# Reshaping a nanobody against a polyketide cyclase

Our target is a polyketide cyclase from Pseudonocardiaceae: MTIHWPRGLSPEETSLHTRNELVVSTDAEVIWKMLVDARSWPDWYRNARGVELDDAVVLGPGTRFRWTTFNIRVDCIVTFFDPQRELGWTGTAFGTHGHHRWLLTPRSDGTTHVATEETQRGFLPAVAGAWLRPCLLHWHQRWLEGLDLSGSVHP

Our starting nanobody, numbered sequentially along its chain, is: EVQLVESGGGVVQPGRSLRLSCAASGFTLSDNRLHWVRQAPGKGLEWIGNITSYGRTYYNPSLKSLVTISRDDSTNTLYLQMNSLRAEDTAIYYCAKGGRRRSPYYDLDGFAYWGKGTLVTVSS

A model of the two together, with the target as the first chain:
């Protein structure tokens, strides 16, 4: 088993950890293209808006970007980038600092197992984590479902 | 032909510092964005930081206090200084160059050019 968390942001080092997963009905290349095209997330993920990338068209290694989720503006930098396998970014927002990772595992039938996980630490997850966790689990599942519903549009 | 050759790896004790080098040929460092990345055993590629064509550096927030990227344009060499090394810093370290500017296909494929890497082992 491989652990892909940045120093200080593993589940053991943080007060908030969520994990969602879904077997998505398309291949990893299509899913990858949807994930790295962050400016289009609002087209298929209702909890995303205002995505802005610095000096890039799509997410890549070290790309800085900002977006709004849960009505909170988050500043992010891509810290893990293994095409069609792993995407991860570290984000900072008011009261919280965390890491969000995606793992794509191709299946022999042409589908892809997709896992998305997030850790957070700071004042906000320390005092409101019990409320935040169900919200994150709900919306992150919607994010995964959006990948499944939209995956056939990007050949 | 674009080539990147990393060096300076080896076995070091925890708490020590190490400087890695990346000799570049076939292009000029000051015309390109250059990256350091690493891959620990059994893990994915972790981005450490980059230096832009005009010399500004950006770092992985989890590593920012521990690493420094610099370059010497007269020798066309990129450097990574690492301090306070721990066992978890054991990895193959690569320098890397992105593809041609603003190509979505190159961004989707990650780095267009990178070297064979240099192994750093942090062990007592």

Every structure and binding outcome here is predicted by computation, and none is measured.

## 1. Phe111Ile

We begin in the binder's CDR3 with Phe111Ile, which is predicted to impair binding severely. In the starting design, our first reference, the phenylalanine ring rests against Pro61 in a target loop. With isoleucine, the nanobody has no reliable placement. Aromatic rings stack well on proline, and a shorter side chain that branches beside the backbone may fit poorly here. We keep the reference.

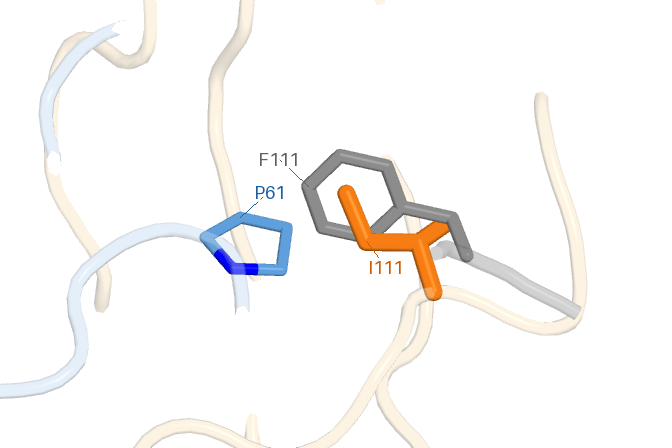
Phe111Ile is laid onto the earlier pose beside target Pro61, with the old side chain gray, the new one orange and the target blue. Here and below, any dashes link polar atoms that lie close in one sampled model; the text follows the consensus of the predictions, so the two can differ.

## 2. Tyr59Pro, Pro104Asp, Leu108Val and Phe111Ile

Next we combine Tyr59Pro in CDR2 with Pro104Asp, Leu108Val and Phe111Ile in CDR3, and predicted affinity is far lower. In the reference, binder Tyr59 grazes target Ile77, and Pro104 leans on target Val57. Leu108 lies against the target's Lys33 and Val36, with a backbone hydrogen bond to Trp32 in that helix.

The variant gives no trustworthy complex to inspect. Phe111Ile had that effect alone, so we learn little about its companions, and we discard all four.

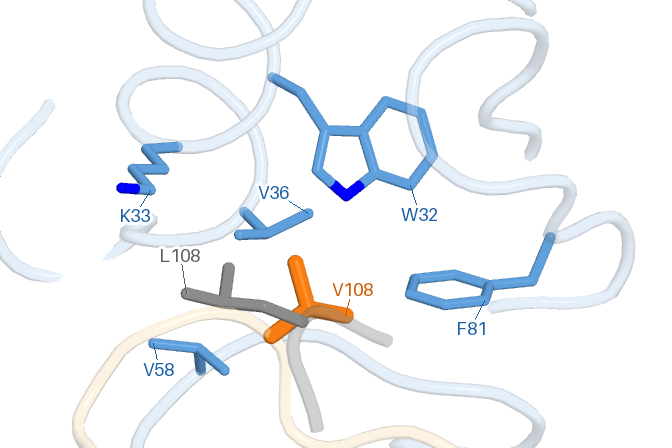
Leu108Val is shown with target Trp32, Lys33, Val36, Val58 and Phe81.

## 3. Phe111Met

What about Phe111Met? This change is computed to be strongly unfavorable. Methionine is hydrophobic, unbranched and flexible, yet putting it in place of the ring on target Pro61 also leaves the pose uncertain. Branching therefore cannot be the whole explanation, and the reference stands.

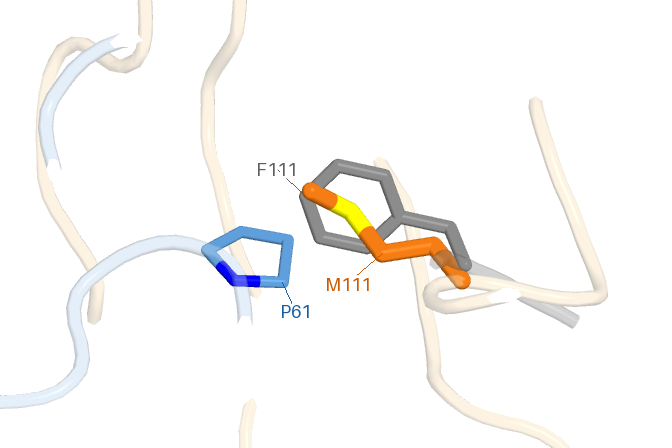
Phe111Met appears beside target Pro61.

## 4. Phe111Leu

With Phe111Leu alone, predicted affinity is again much lower, and no convincing pose emerges. We can infer that, with the rest of CDR3 as it stands, the fit relies on phenylalanine meeting target Pro61. We stay with the starting design.

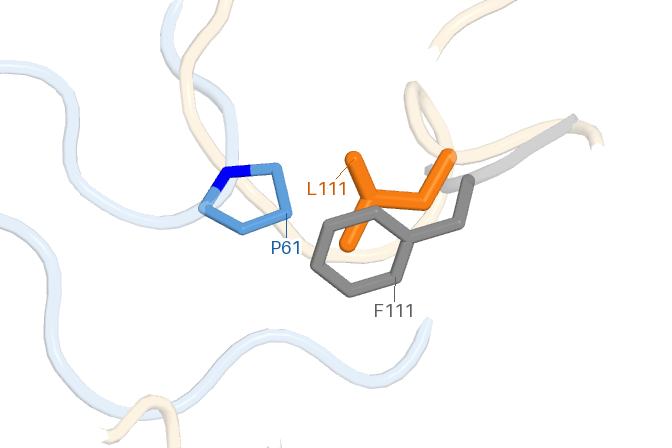
Phe111Leu is overlaid on the earlier pose, next to target Pro61.

## 5. Asp109Gly

Two residues back along CDR3, Asp109Gly is predicted to improve binding. The aspartate only brushes target Pro83, whereas the glycine lies lightly along the target loop from Val58 to Pro61 and beside Phe81. Elsewhere, binder framework residue Leu45 gains contact with target Asp82, while binder Ser62 loses its hydrogen bond to the backbone of target Arg7.

Glycine removes both bulk and charge and frees the backbone, which may let CDR3 settle more comfortably. This design becomes our reference.

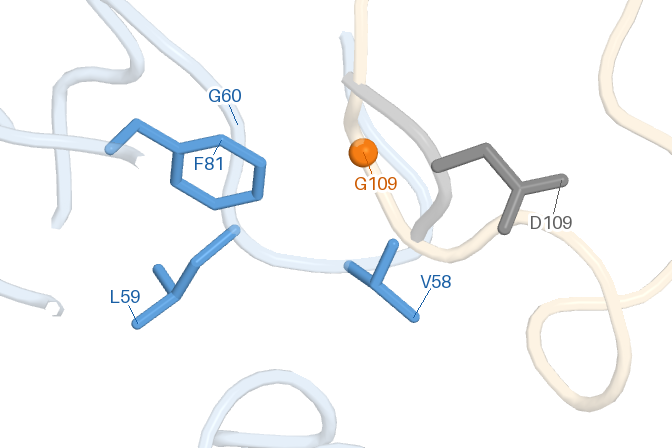
Asp109Gly is shown near target Val58, Leu59, Gly60 and Phe81, with the old binder laid onto the new pose.

## 6. Gly109Met

At the same position, Gly109Met is computed to be unfavorable. The light contacts along the target loop disappear, and methionine just reaches target Pro83, much as aspartate did. Since methionine is neutral, glycine's advantage probably involves size or flexibility beyond the loss of a charge. We keep Gly109.

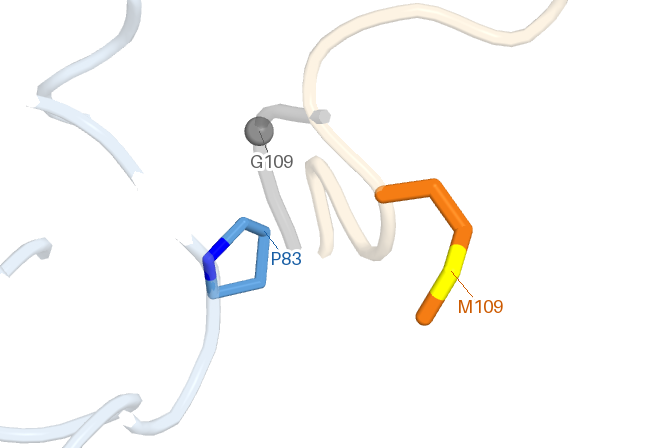
Gly109Met is shown by target Pro83, with the old binder laid onto the new pose.

## 7. Tyr59Val and Leu108Ile

Pairing Tyr59Val with Leu108Ile lowers predicted affinity. Valine gives up the tyrosine's faint contact with target Ile77. Isoleucine still meets target Lys33 and picks up Val58, but it loses both the packing and the backbone hydrogen bond that leucine makes with target Trp32. That loss is a plausible cause, although we cannot separate the two changes. Neither goes forward.

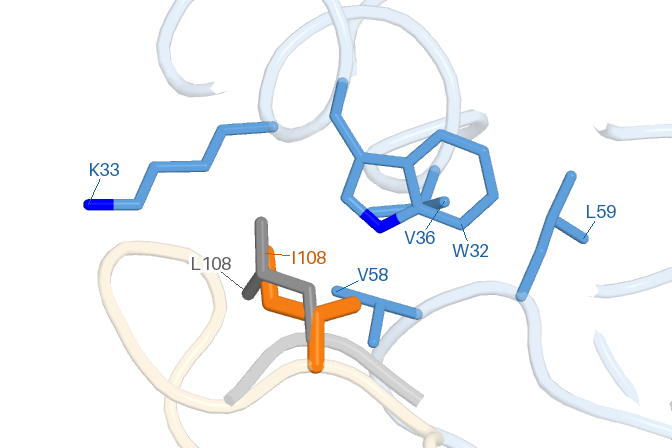
Leu108Ile is drawn with target Trp32, Lys33, Val36, Val58 and Leu59.

## 8. Tyr59Met and Gly110Phe

Now take Tyr59Met with Gly110Phe, a pair predicted to impair binding. Methionine skims target Ile77 just as tyrosine does. In CDR3, where Gly110 only grazes target Phe81, the new ring presses against target Gly60 and Pro61.

But look at what goes missing: binder Leu45 leaves target Asp82, and Leu108 leaves target Lys33. The added bulk may buy a local contact by displacing others. The reference is unchanged.

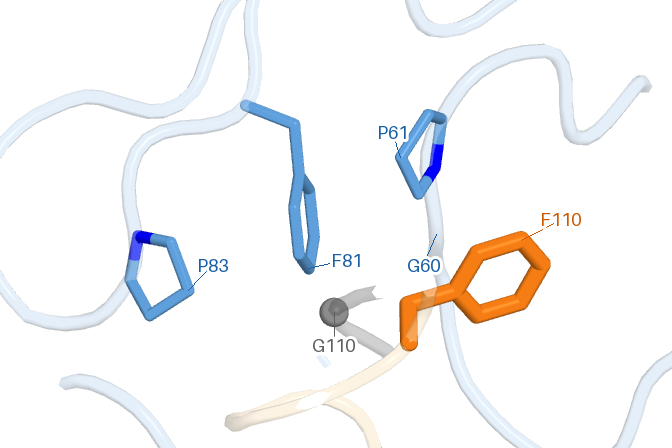
Gly110Phe appears with target Gly60, Pro61, Phe81 and Pro83.

## 9. Pro104Gly and Gly109Ser

Together, Pro104Gly and Gly109Ser are computed to be highly unfavorable. In the reference, Pro104 has only a glancing contact with target Val58, and Gly109 runs along the same loop. The variant cannot be placed with confidence. Losing proline may loosen CDR3, and even serine may be too large at 109, but we have no dependable contacts to check either idea. We drop both.

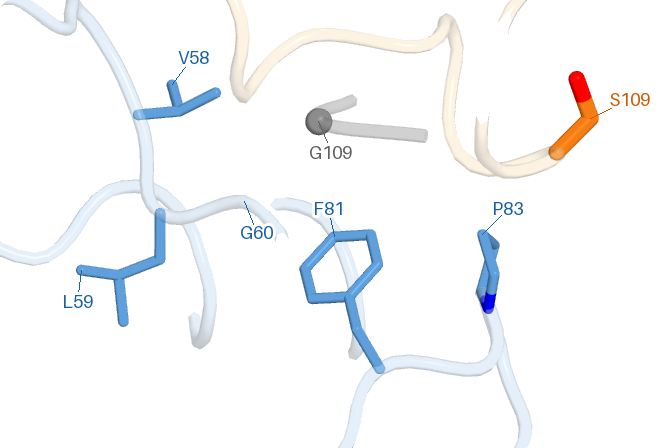
Gly109Ser is overlaid on the earlier pose, near target Val58, Leu59, Gly60, Phe81 and Pro83.

## 10. Thr28Ser, Gly98Ala, Leu108Tyr and Phe111Leu

This design carries Thr28Ser in CDR1 with Gly98Ala, Leu108Tyr and Phe111Leu in CDR3, and its predicted affinity is higher. Positions 28 and 98 make no lasting target contact before or after. Tyr108 keeps leucine's packing against target Trp32 and Lys33, and shows a hydrogen bond to target Glu29 in place of the backbone bond to Trp32. Tyrosine seems suited to this helix, offering a ring for packing and a hydroxyl for the carboxylate.

Notice that Leu111 rests on target Pro61, although the same change was so damaging in the starting design. Its altered surroundings, including Gly109 and Tyr108, may now accommodate it. We cannot credit any single change, and all four enter the new reference.

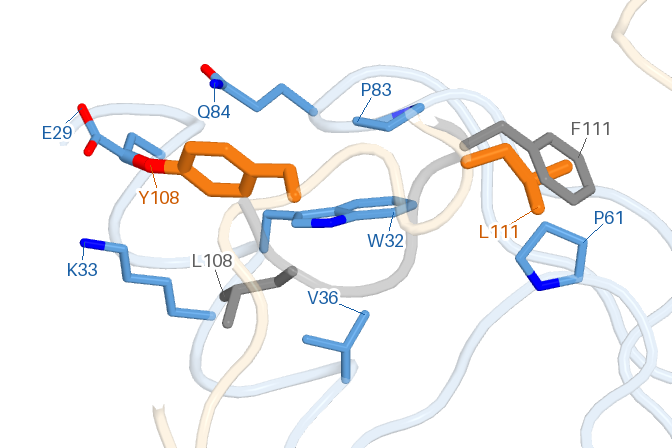
Leu108Tyr and Phe111Leu are shown with target residues including Glu29, Trp32, Lys33, Pro61 and Pro83.

## 11. Pro104Phe and Tyr108Lys

Introducing Pro104Phe and Tyr108Lys is predicted to impair binding. Phenylalanine loses the proline's light touch on target Val57. You might expect lysine to pair with target Glu29, but it leaves the helix and merely brushes target Pro61, Phe81 and Pro83.

CDR3 appears to shift: binder Tyr106 now meets target Lys33 and makes a backbone hydrogen bond to Trp32, while binder Tyr105 lies against target Val57. These substitutes apparently do not compensate, so we keep the reference.

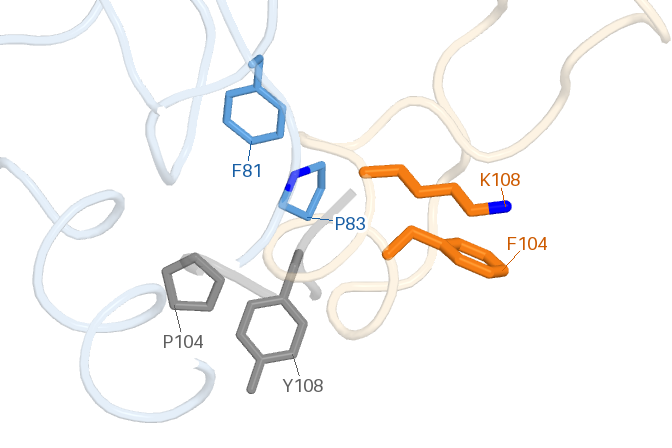
Tyr108Lys and Pro104Phe are shown with target Phe81 and Pro83, with the old binder laid onto the new pose.

## 12. Asp107Ser

Still in CDR3, Asp107Ser leaves predicted affinity about the same. Neither residue holds a consistent contact with the target, which fits a charge that contributes little to this interface. We retain Asp107.

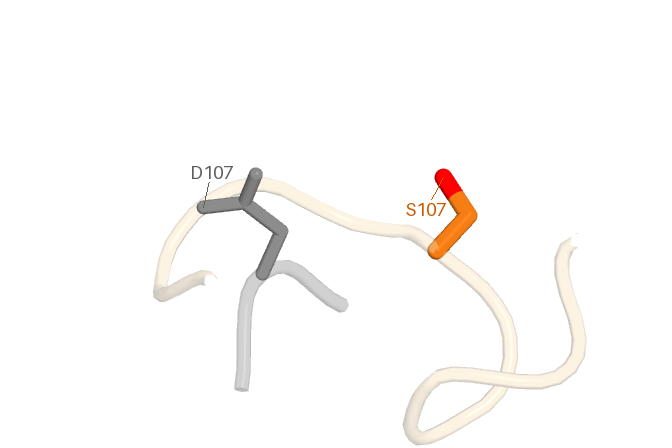
Asp107Ser is shown with the old binder laid onto the new pose and no target residue near enough to draw.

## 13. Pro104Asn, Gly109Asp, Gly110Ala and Leu111Asn

For Pro104Asn, Gly109Asp, Gly110Ala and Leu111Asn together, predicted affinity is far lower. Positions 104 and 110 lose their slight contacts with target Val57 and Phe81, respectively, and Asp109 sits against target Pro83. Asn111 comes away from target Pro61, which binder His35 now contacts.

A polar amide is probably a poor partner for that proline, and the design also undoes the earlier gain from glycine at 109. The blame may well be shared, and we keep none of these changes.

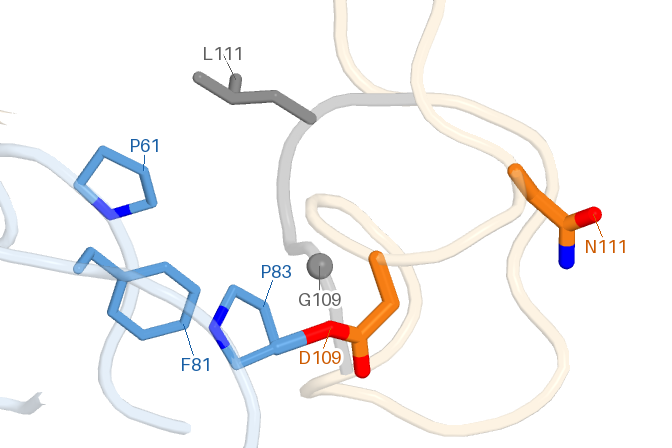
Gly109Asp and Leu111Asn appear with target Pro61, Phe81 and Pro83.

## 14. Arg56Lys and Tyr58Thr

Over in CDR2, Arg56Lys with Tyr58Thr is computed to be favorable. Position 56 has no stable target contact with either side chain. At 58, a marginal contact with target Arg64 gives way to an equally marginal one with target Ile77. The contacts do not explain this gain. Both changes pass into the reference.

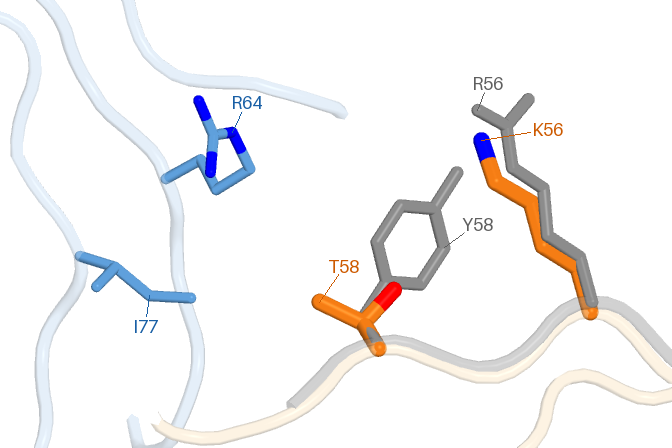
Tyr58Thr and Arg56Lys are drawn with target Arg64 and Ile77.

## 15. Arg102Ile, Gly109Pro, Gly110Asp and Leu111Ile

Back in CDR3, the combination of Arg102Ile, Gly109Pro, Gly110Asp and Leu111Ile is predicted to impair binding sharply. Position 102 stays out of steady contact, and Pro109 settles against target Gly60 and Phe81. However, Asp110 loses the glycine's light contact with Phe81, Ile111 leaves target Pro61, and Tyr108 loses the backbone hydrogen bond to target Trp32 that it has in the current reference.

Replacing both glycines may distort the loop, and isoleucine at 111 has fared badly before. The reference stays.

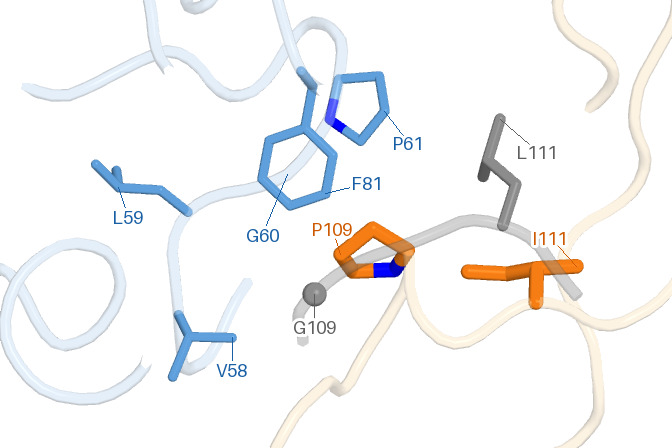
Gly109Pro and Leu111Ile are shown with target Val58, Leu59, Gly60, Pro61 and Phe81.

## What the predictions favor

Our best is design 14, with far higher predicted affinity than the start and a confidently modelled interface. It carries Thr28Ser, Arg56Lys, Tyr58Thr, Gly98Ala, Leu108Tyr, Asp109Gly and Phe111Leu.

Here is its sequence: EVQLVESGGGVVQPGRSLRLSCAASGFSLSDNRLHWVRQAPGKGLEWIGNITSYGKTTYNPSLKSLVTISRDDSTNTLYLQMNSLRAEDTAIYYCAKAGRRRSPYYDYGGLAYWGKGTLVTVSS

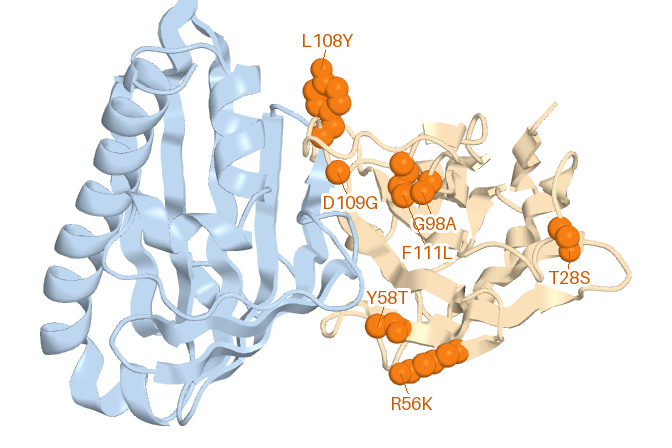
The final complex shows the target in pale blue and the binder in pale orange, with orange spheres for side chains that differ from the start.

Much of the modelled interface belongs to the nanobody's framework. Leu45 and Trp47 form backbone-to-backbone hydrogen bonds with target strand residues Phe81 and Thr79, and the tryptophan also covers target Pro61, Gly62 and Ile77. The binder's acidic Glu88 and Asp89 form salt bridges with target Arg7. No design varies these positions, so the case for keeping them rests on contacts alone.

In CDR3, the predictions favor glycine at 109, the one gain we can assign to a single change. They favor designs in which 108 stays on the target helix, as tyrosine does through Glu29 and Trp32, and in which a hydrophobic residue at 111 covers target Pro61: phenylalanine in the starting loop, or leucine in the remodelled one. In CDR2, they prefer Lys56 and Thr58 as a pair.

Designs that replace Tyr59, Pro104 or Gly110 all fare worse, though always alongside other changes. Above all, the predictions argue against adding a side chain at 109, putting isoleucine at 111, or pulling CDR3 away from the target's Trp32 and Pro61.